The target was the bacterial dTTP/UTP pyrophosphatase.

Target sequence: MSKLVLASASPRRRELLARLGLPFTIQPSRIDESVYRHLPPAARVEALALAKARAVAAGLTDALVLGADTLVVCEGRVLGKPDSPAAAARMLAFLSGRTHTVYTGVAVVQAPRGPEGVTHARTAVTFRHLTPDQIEAYVATGEPLDKAGAYGIQGRGALLVAGIEGDYFNVVGLPLVQVEELLAIFGVDVWGRV

Starting minibinder sequence: SKEMRDFYDVLSEISREKLGSDEIKTPEDLLEVLKEYFKKKGKGEYGDKLDELYKEARKKYDDPEKVMDYIFEEVRKLIR

Here is the predicted structure of the unmutated complex.
Amino acid sequence: MSKLVLASASPRRRELLARLGLPFTIQPSRIDESVYRHLPPAARVEALALAKARAVAAGLTDALVLGADTLVVCEGRVLGKPDSPAAAARMLAFLSGRTHTVYTGVAVVQAPRGPEGVTHARTAVTFRHLTPDQIEAYVATGEPLDKAGAYGIQGRGALLVAGIEGDYFNVVGLPLVQVEELLAIFGVDVWGRV
Amino acid sequence: SKEMRDFYDVLSEISREKLGSDEIKTPEDLLEVLKEYFKKKGKGEYGDKLDELYKEARKKYDDPEKVMDYIFEEVRKLIR
């Protein structure tokens, strides 16, 4: 089996991928993400996931490289990571009492320039109605600052969410079913023993 | 797979040319960009298929984002 490389610095994605019981290493990528800013969300996350995997794969041999990208979209606005606690509070106030969509693209590339697979997942997330005090308390945890949409459902951000329609792991940042499906195309037996 | 390799880049280039600094936010913009993509690939006949996909998506969804998602997913099948 070619070694598996996660092209992401996200601790959440590392933790989720580890649940598959496969050995892997981490090699973050740096790409110009603005190239794809015109694309609609599903296409944009796929393009970005693939670009991140390709950037890492180009410097490797005999490896499968997994890339991922996550977007939060509400009322047609793409919400990135907040630049400050004040920005996080504004994002949370905007999301309050609304349903937003989380898109995560995932891609696998056979290094250095072999076959590729890409797909995405989408999940609807409905927030509770949040008071200003609740928003302030959550922002004070520091949890929002490294996350698209200024929250993490895996952590204390669970208290913000009234419900989801779709895949919880997609909302965290790595849709494990889609990852398994892609890896299977490359002959990786996630269900079997290594 | 070669087609998938350049699909996003060509689509982004067309989008930039047509929209300047704006994002694709409507199904109509998406269709226009996709029609140009297939025209550039010598597959302009897919324009009718794209119009059919738009009609199907609108029957299923009111939300423009879901309409665009439906169209995009079906287009990926055509590129395979």

All structures and effects on binding described here were computed, and none was tested experimentally.

## Candidate 1

The binder substitution Phe72→Arg was predicted to be strongly unfavorable for binding. In helix 4, Phe72 had rested against the target's Ala42, Ala43 and Glu46, whereas the variant could not be placed reliably on the target. A flexible, charged side chain probably suited the two alanines poorly, despite the nearby glutamate. The starting sequence remained the working design.

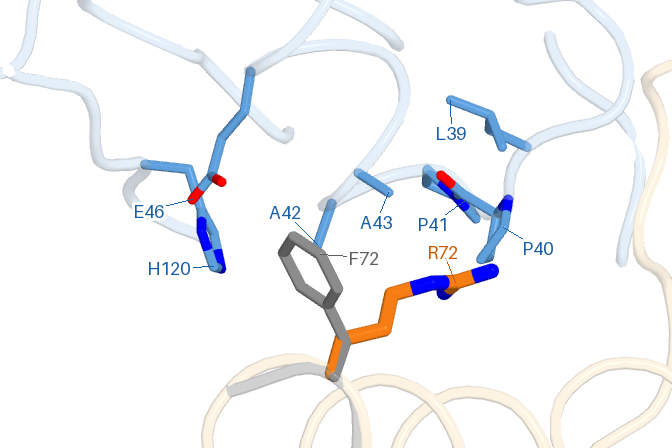
Phe72→Arg overlaid on the earlier pose, with the old side chain in gray, the new in orange, and target residues including Ala42, Ala43 and Glu46 in blue. Only one of the repeated predictions is pictured each time, with dashes for its possible hydrogen bonds; the discussion ignores those that don't recur across predictions.

## Candidate 2

With Met4→Arg + Gly20→Ser in place, the target was predicted to be engaged about as well as by the working design. Position 4, in helix 1, only grazed the target with either side chain. In the binder's loop, a backbone hydrogen bond to target His38 passed from position 20 to Asp22, perhaps in compensation, and Glu23 lost its salt bridge to target Arg44. Neither substitution was kept.

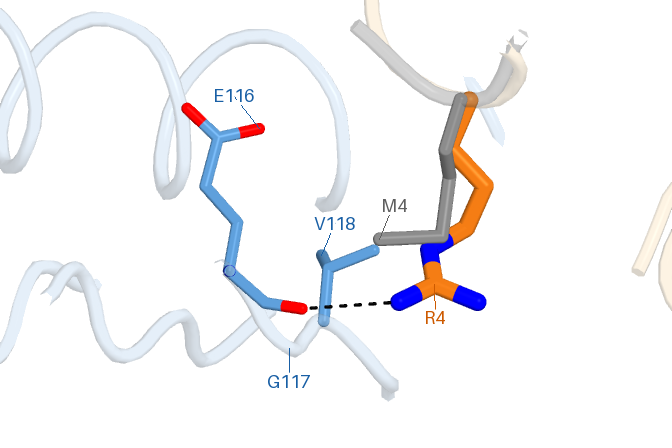
Met4→Arg beside target Glu116, Gly117 and Val118.

## Candidate 3

For Asp22→Pro + Lys25→Glu, affinity was expected to fall sharply. Both loop residues had made only marginal contact, but the binder lost backbone hydrogen bonds from Gly20 to target His38 and from Arg5 to target Arg54. Proline may have distorted the loop, although its effect could not be separated from the charge reversal. The pair was discarded.

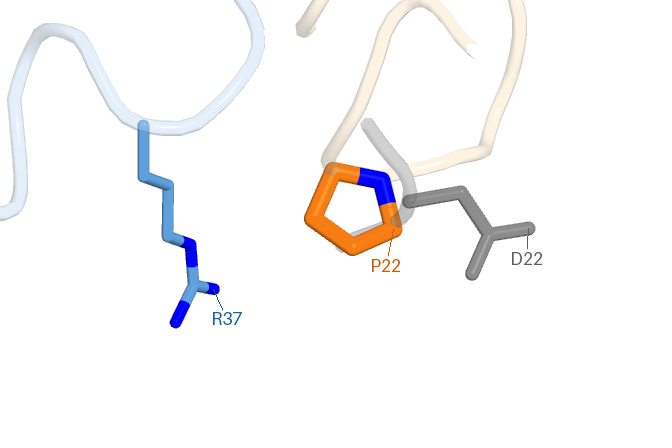
Asp22→Pro near target Arg37, with the old binder superimposed on the new pose.

## Candidate 4

The predicted effect of Asp22→Asn on binding was neutral. Like aspartate, the similarly sized amide merely brushed target His38, suggesting that the negative charge at this loop position mattered little. Asp22 was retained.

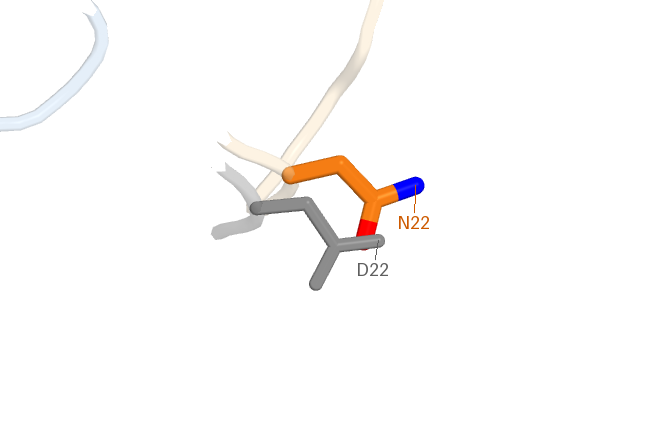
Asp22→Asn, with no target residue near enough to be shown.

## Candidate 5

Carrying Arg16→Pro + Arg76→Asn, the binder was predicted to engage the target far less well than the working design. Arg16, in helix 1, had lain against target His38, while Arg76, in helix 4, had formed a salt bridge with target Glu46 and a hydrogen bond to the backbone of target Val118. No dependable binding arrangement emerged for the variant, which was dropped. Disruption of helix 1 by proline was a plausible cause, but was not tested alone.

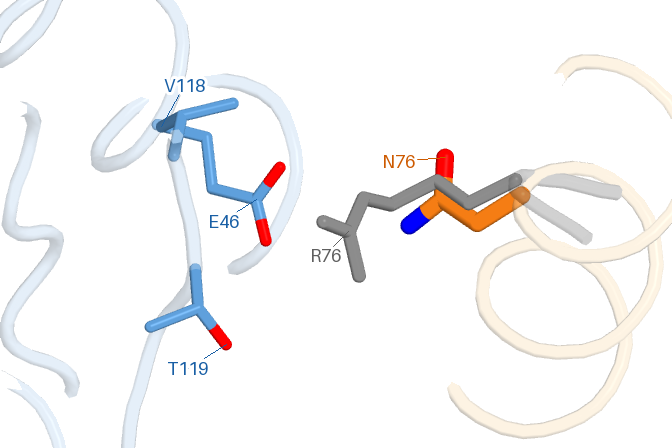
Arg76→Asn with target Glu46, Val118 and Thr119.

## Candidate 6

Following Ser12→Phe + Glu45→Lys, a large decrease in affinity was predicted. Ser12, in helix 1, had lightly touched the target's Val35, Tyr36 and Leu39, and Glu45, in helix 3, had made no lasting contact. The variant's position on the target was uncertain. A phenyl ring may have crowded the space around residue 12, though the charge reversal could also have contributed. Both were rejected.

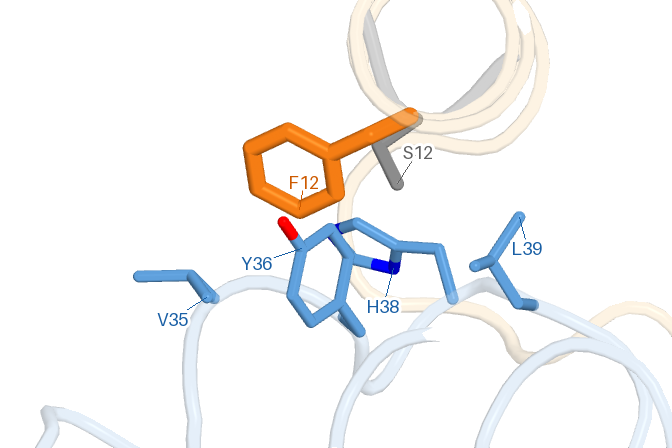
Ser12→Phe among target Val35, Tyr36, His38 and Leu39.

## Candidate 7

The pair Asp9→Asn + Asp22→Val was computed to be very unfavorable for binding. Asn9 preserved the hydrogen bond from helix 1 to target Tyr36, and Val22 remained at the fringe of target His38. Binder Arg5 lost its backbone hydrogen bond to target Arg54, but the contacts did not readily explain so large a decline. The working design was unchanged.

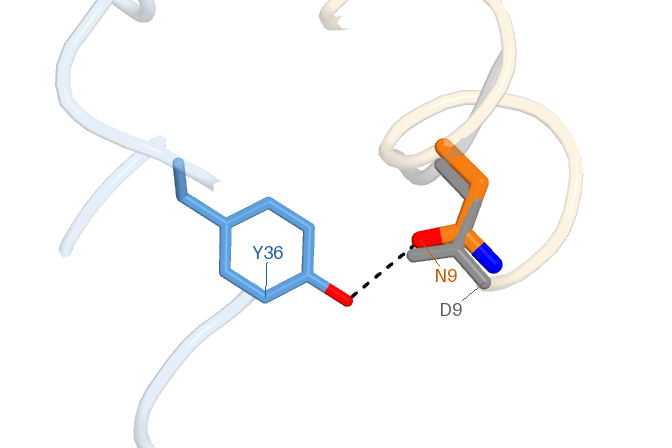
Asp9→Asn next to target Tyr36.

## Candidate 8

With Glu23→Ser + Leu30→Trp in place, the target was predicted to be engaged better than by the working design. Loop position 23 exchanged a salt bridge with target Arg44 for packing against target His38. In helix 2, Leu30 had scarcely reached target Pro40, whereas tryptophan lay against the target's Leu39, Pro40 and Ala43. The broad indole ring plausibly covered this nonpolar patch more fully, although this comparison could not apportion the gain. Both substitutions entered the working design.

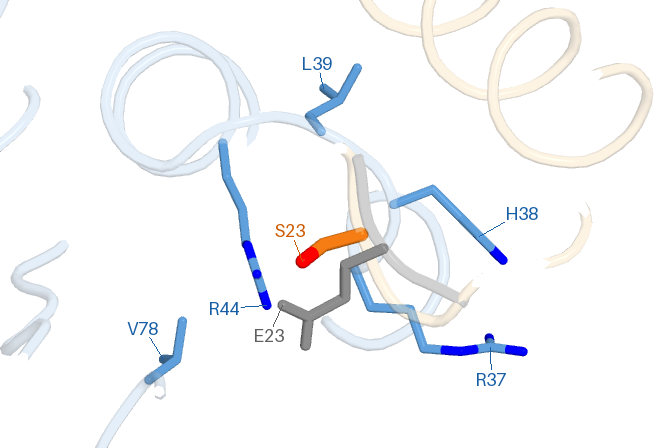
Glu23→Ser near target Arg37, His38, Leu39 and Arg44.

## Candidate 9

After Arg16→Lys, affinity was expected to stay about the same. Lysine leaned on target His38 from helix 1 as arginine had, so either long, basic side chain appeared adequate. The substitution was not adopted.

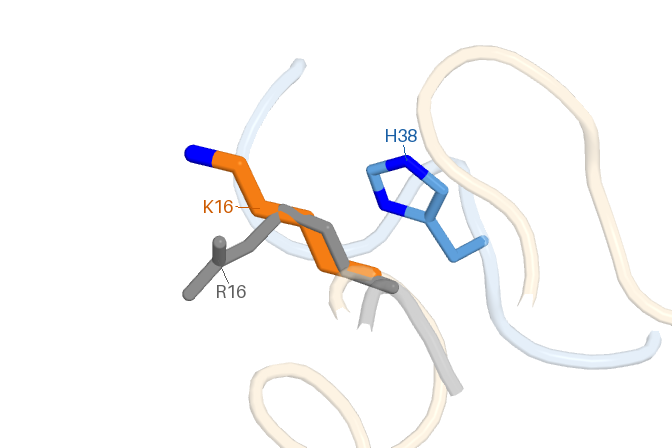
Arg16→Lys beside target His38.

## Candidate 10

Arg5→Tyr was predicted to be neutral for binding. In helix 1, Arg5 had formed a salt bridge with target Glu116 while lying near the like charge of target Arg54. Tyrosine gave up the bridge, but packed against Arg54, kept the backbone hydrogen bond to it and added a hydrogen bond to target Arg113. These changes seemed to cancel, and Arg5 stayed.

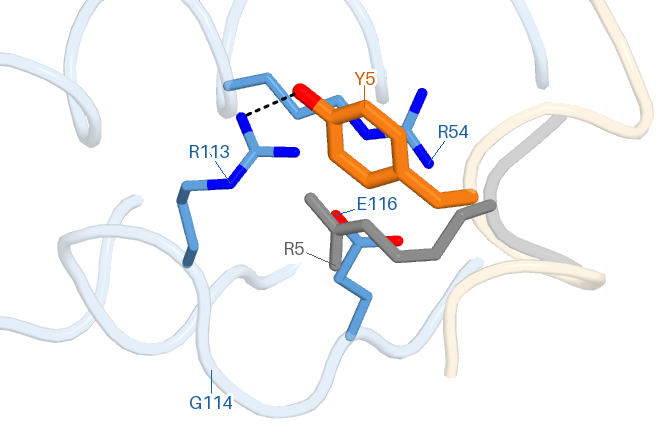
Arg5→Tyr with target Arg54, Arg113, Gly114 and Glu116.

## Candidate 11

With Glu65→Gln, modeled engagement of the target surpassed that of the working design. Glu65, in helix 4, had hydrogen-bonded to target Tyr103. Glutamine kept that bond, packed against the ring and formed another hydrogen bond to target Thr101, while binder Asp69 also gained contact with Tyr103. An amide can both donate and accept hydrogen bonds and is less costly to bury than a carboxylate, which may explain the gain. Gln65 was carried forward.

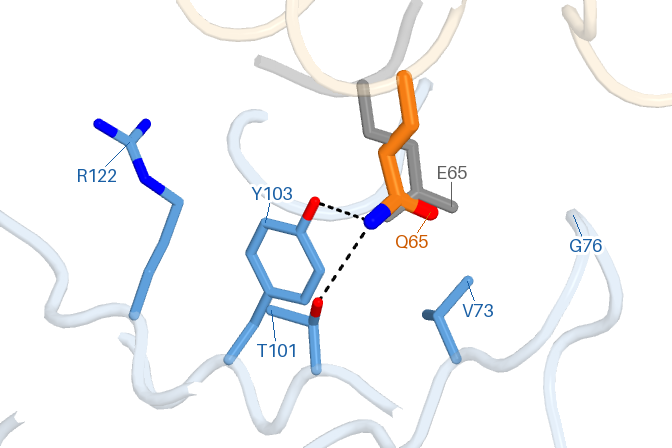
Glu65→Gln near target Val73, Thr101, Tyr103 and Arg122.

## Candidate 12

In the case of Arg5→Asp + Ser12→Met, affinity was predicted to drop steeply. Asp5 placed a negative charge near target Glu116, its position's former salt-bridge partner, and lost the hydrogen bonds to the backbone of target Arg113 and Gly114. Met12 pressed against the target's Tyr36, His38 and Leu39, while binder Tyr8 lost contact with target Leu50 and Val118. Repulsion, added bulk or both may have shifted helix 1. The pair was set aside.

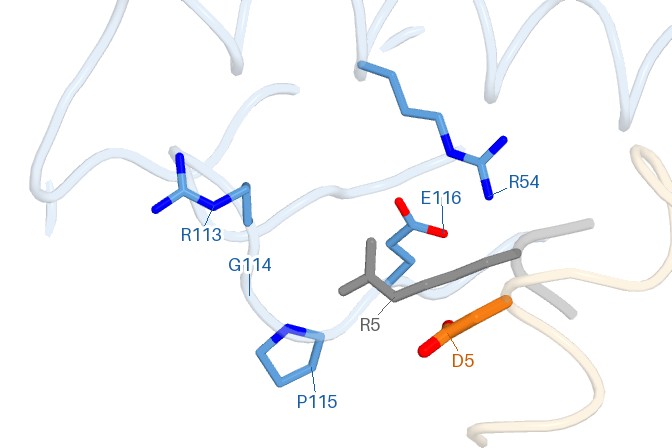
Arg5→Asp alongside target Arg54, Arg113, Gly114 and Glu116.

## Candidate 13

The computed effect of Arg76→Met on binding was neutral. Methionine only skimmed target Glu46, losing both the salt bridge to it and the hydrogen bond to the backbone of target Val118. These polar contacts from helix 4 apparently gave little net benefit, perhaps because forming them required shedding water. The working design kept Arg76.

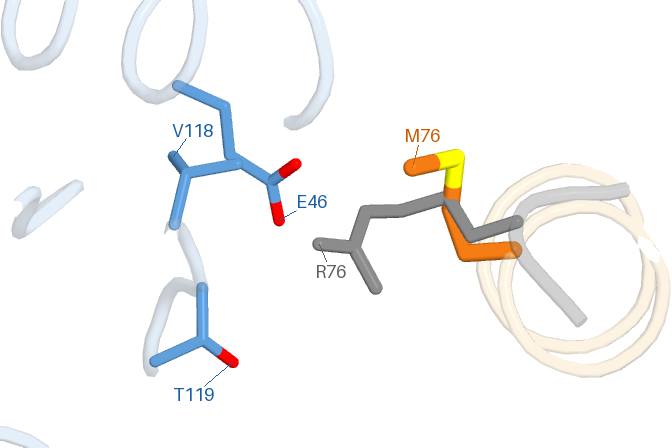
Arg76→Met near target Glu46, Val118 and Thr119.

## Candidate 14

With Arg16→Lys + Ser23→Glu in place, the target was predicted to be held about as well as by the working design. Lys16 maintained contact with target His38, and the restored Glu23 traded packing on that histidine for its original salt bridge to target Arg44. Since Arg16→Lys alone had been neutral, the result pointed to Trp30 as the likelier source of the gain in candidate 8. Neither change was taken up.

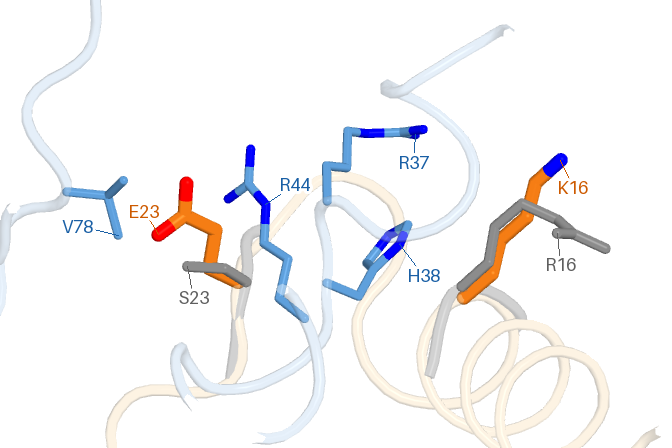
Arg16→Lys + Ser23→Glu with target Arg37, His38, Arg44 and Val78.

## Candidate 15

For Gln65→Leu, little change in affinity was expected. Leucine could not hydrogen-bond to target Thr101 or Tyr103, but packed against the target's Pro41, Val73 and Tyr103. Nonpolar contact thus seemed able to replace the polar bonds, suggesting that glutamine's advantage over glutamate lay partly in being uncharged. Gln65 was retained.

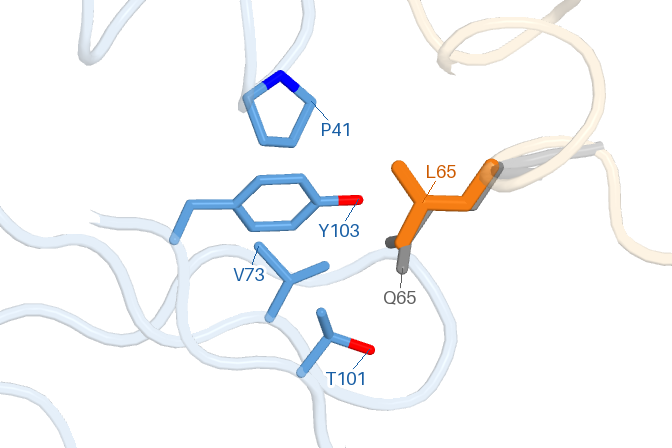
Gln65→Leu among target Pro41, Val73, Thr101 and Tyr103.

## Candidate 16

The combination Arg16→Lys + Phe72→Tyr was predicted to be neutral for binding. Lys16 again rested on target His38. Tyr72 preserved the ring's contacts with the target's Ala42, Ala43, Glu46 and His120, and added a hydrogen bond to Glu46 without evident benefit. Set against the arginine of candidate 1, this suggested that the aromatic ring was the important feature. The pair was not carried forward.

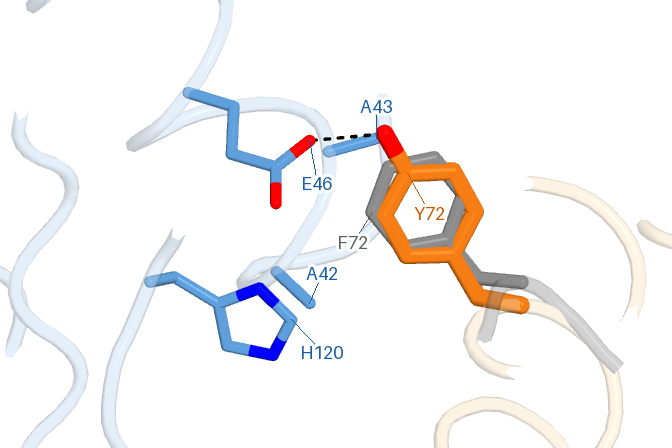
Phe72→Tyr against target Ala42, Ala43, Glu46 and His120.

## Candidate 17

Bearing Arg5→Met + Arg16→Lys, the binder was predicted to engage the target much as the working design did. Met5 replaced arginine's polar interactions with packing against the target's Tyr36, Ala47, Leu50 and Arg54, and Lys16 stayed on target His38. Elsewhere in the binder, Met4 and Leu11 gained packing while Tyr8 and Trp30 lost some. The exchange appeared roughly even, and both arginines were kept.

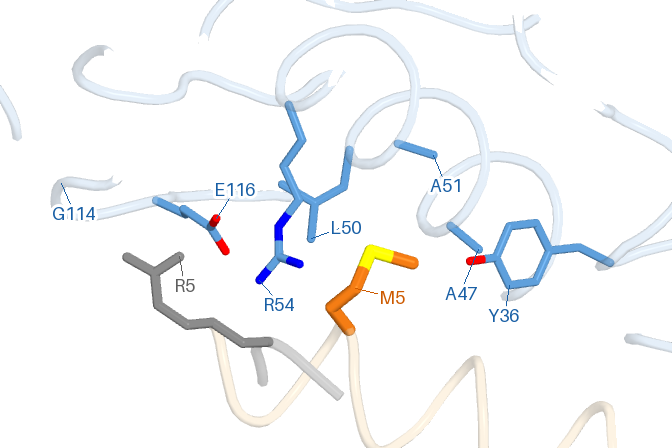
Arg5→Met near target Tyr36, Ala47, Leu50, Arg54 and Glu116.

## Candidate 18

After Ser15→Ala + Arg16→Lys, affinity was expected to hold steady. Both helix 1 positions still lay against target His38, so the serine hydroxyl seemed dispensable. Binder Gln65 lost its hydrogen bond to target Thr101 at no apparent cost. The substitutions were not adopted.

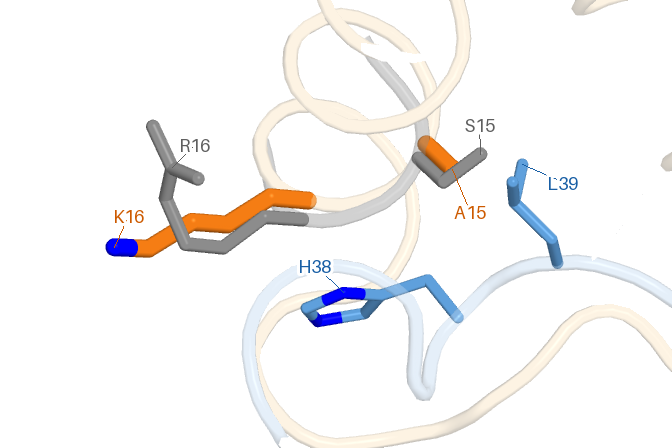
Ser15→Ala + Arg16→Lys beside target His38 and Leu39.

## The resulting design

The best design overall was candidate 11, which carried Glu23→Ser + Leu30→Trp + Glu65→Gln. It was predicted to bind far better than the starting design, and its interface was modeled with confidence.

Final sequence: SKEMRDFYDVLSEISREKLGSDSIKTPEDWLEVLKEYFKKKGKGEYGDKLDELYKEARKKYDDPQKVMDYIFEEVRKLIR

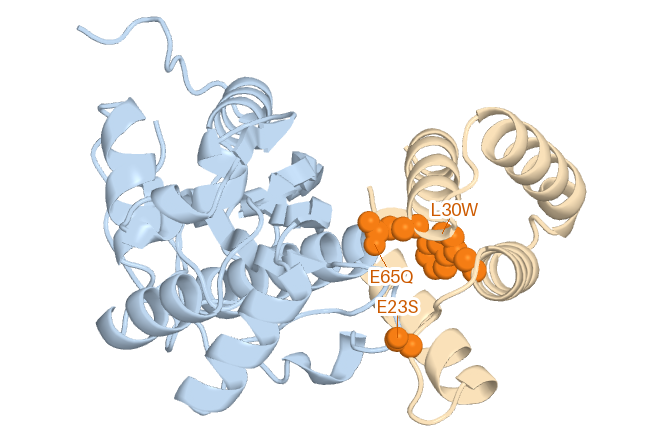
The whole final complex, with the target in pale blue, the binder in pale orange and the side chains changed from the start as orange spheres.

## What the predictions favored

The predictions favored aromatic side chains against the target surface running from Pro40 to Leu50. Binder position 72 accepted phenylalanine or tyrosine over target Ala42 and Ala43, and tryptophan at position 30 probably helped by covering target Pro40 and Ala43. Binder Tyr8 contacted the target's Glu46, Ala47, Leu50 and Val118, but was never varied. Beside target Tyr103, binder position 65 was best served by an uncharged residue, either glutamine or leucine.

Around this core, the binder's Gly20 and Ile24 made backbone hydrogen bonds to target His38, and its Asp69 and Glu73 formed salt bridges with target Arg122, although the need for those two acids was not tested. Other binder positions were permissive: arginine, tyrosine or methionine served at 5, serine or alanine at 15, arginine or lysine at 16, serine or glutamate at 23, and arginine or methionine at 76.

The clearest feature to avoid was arginine in place of the ring at binder position 72. Less certainly, because they appeared only in paired substitutions, the predictions also argued against bulky residues at position 12, an acid at position 5 facing target Glu116, and proline in helix 1 or in the loop beside target His38. Asp9→Asn + Asp22→Val was likewise disfavored, even though it left most modeled contacts intact.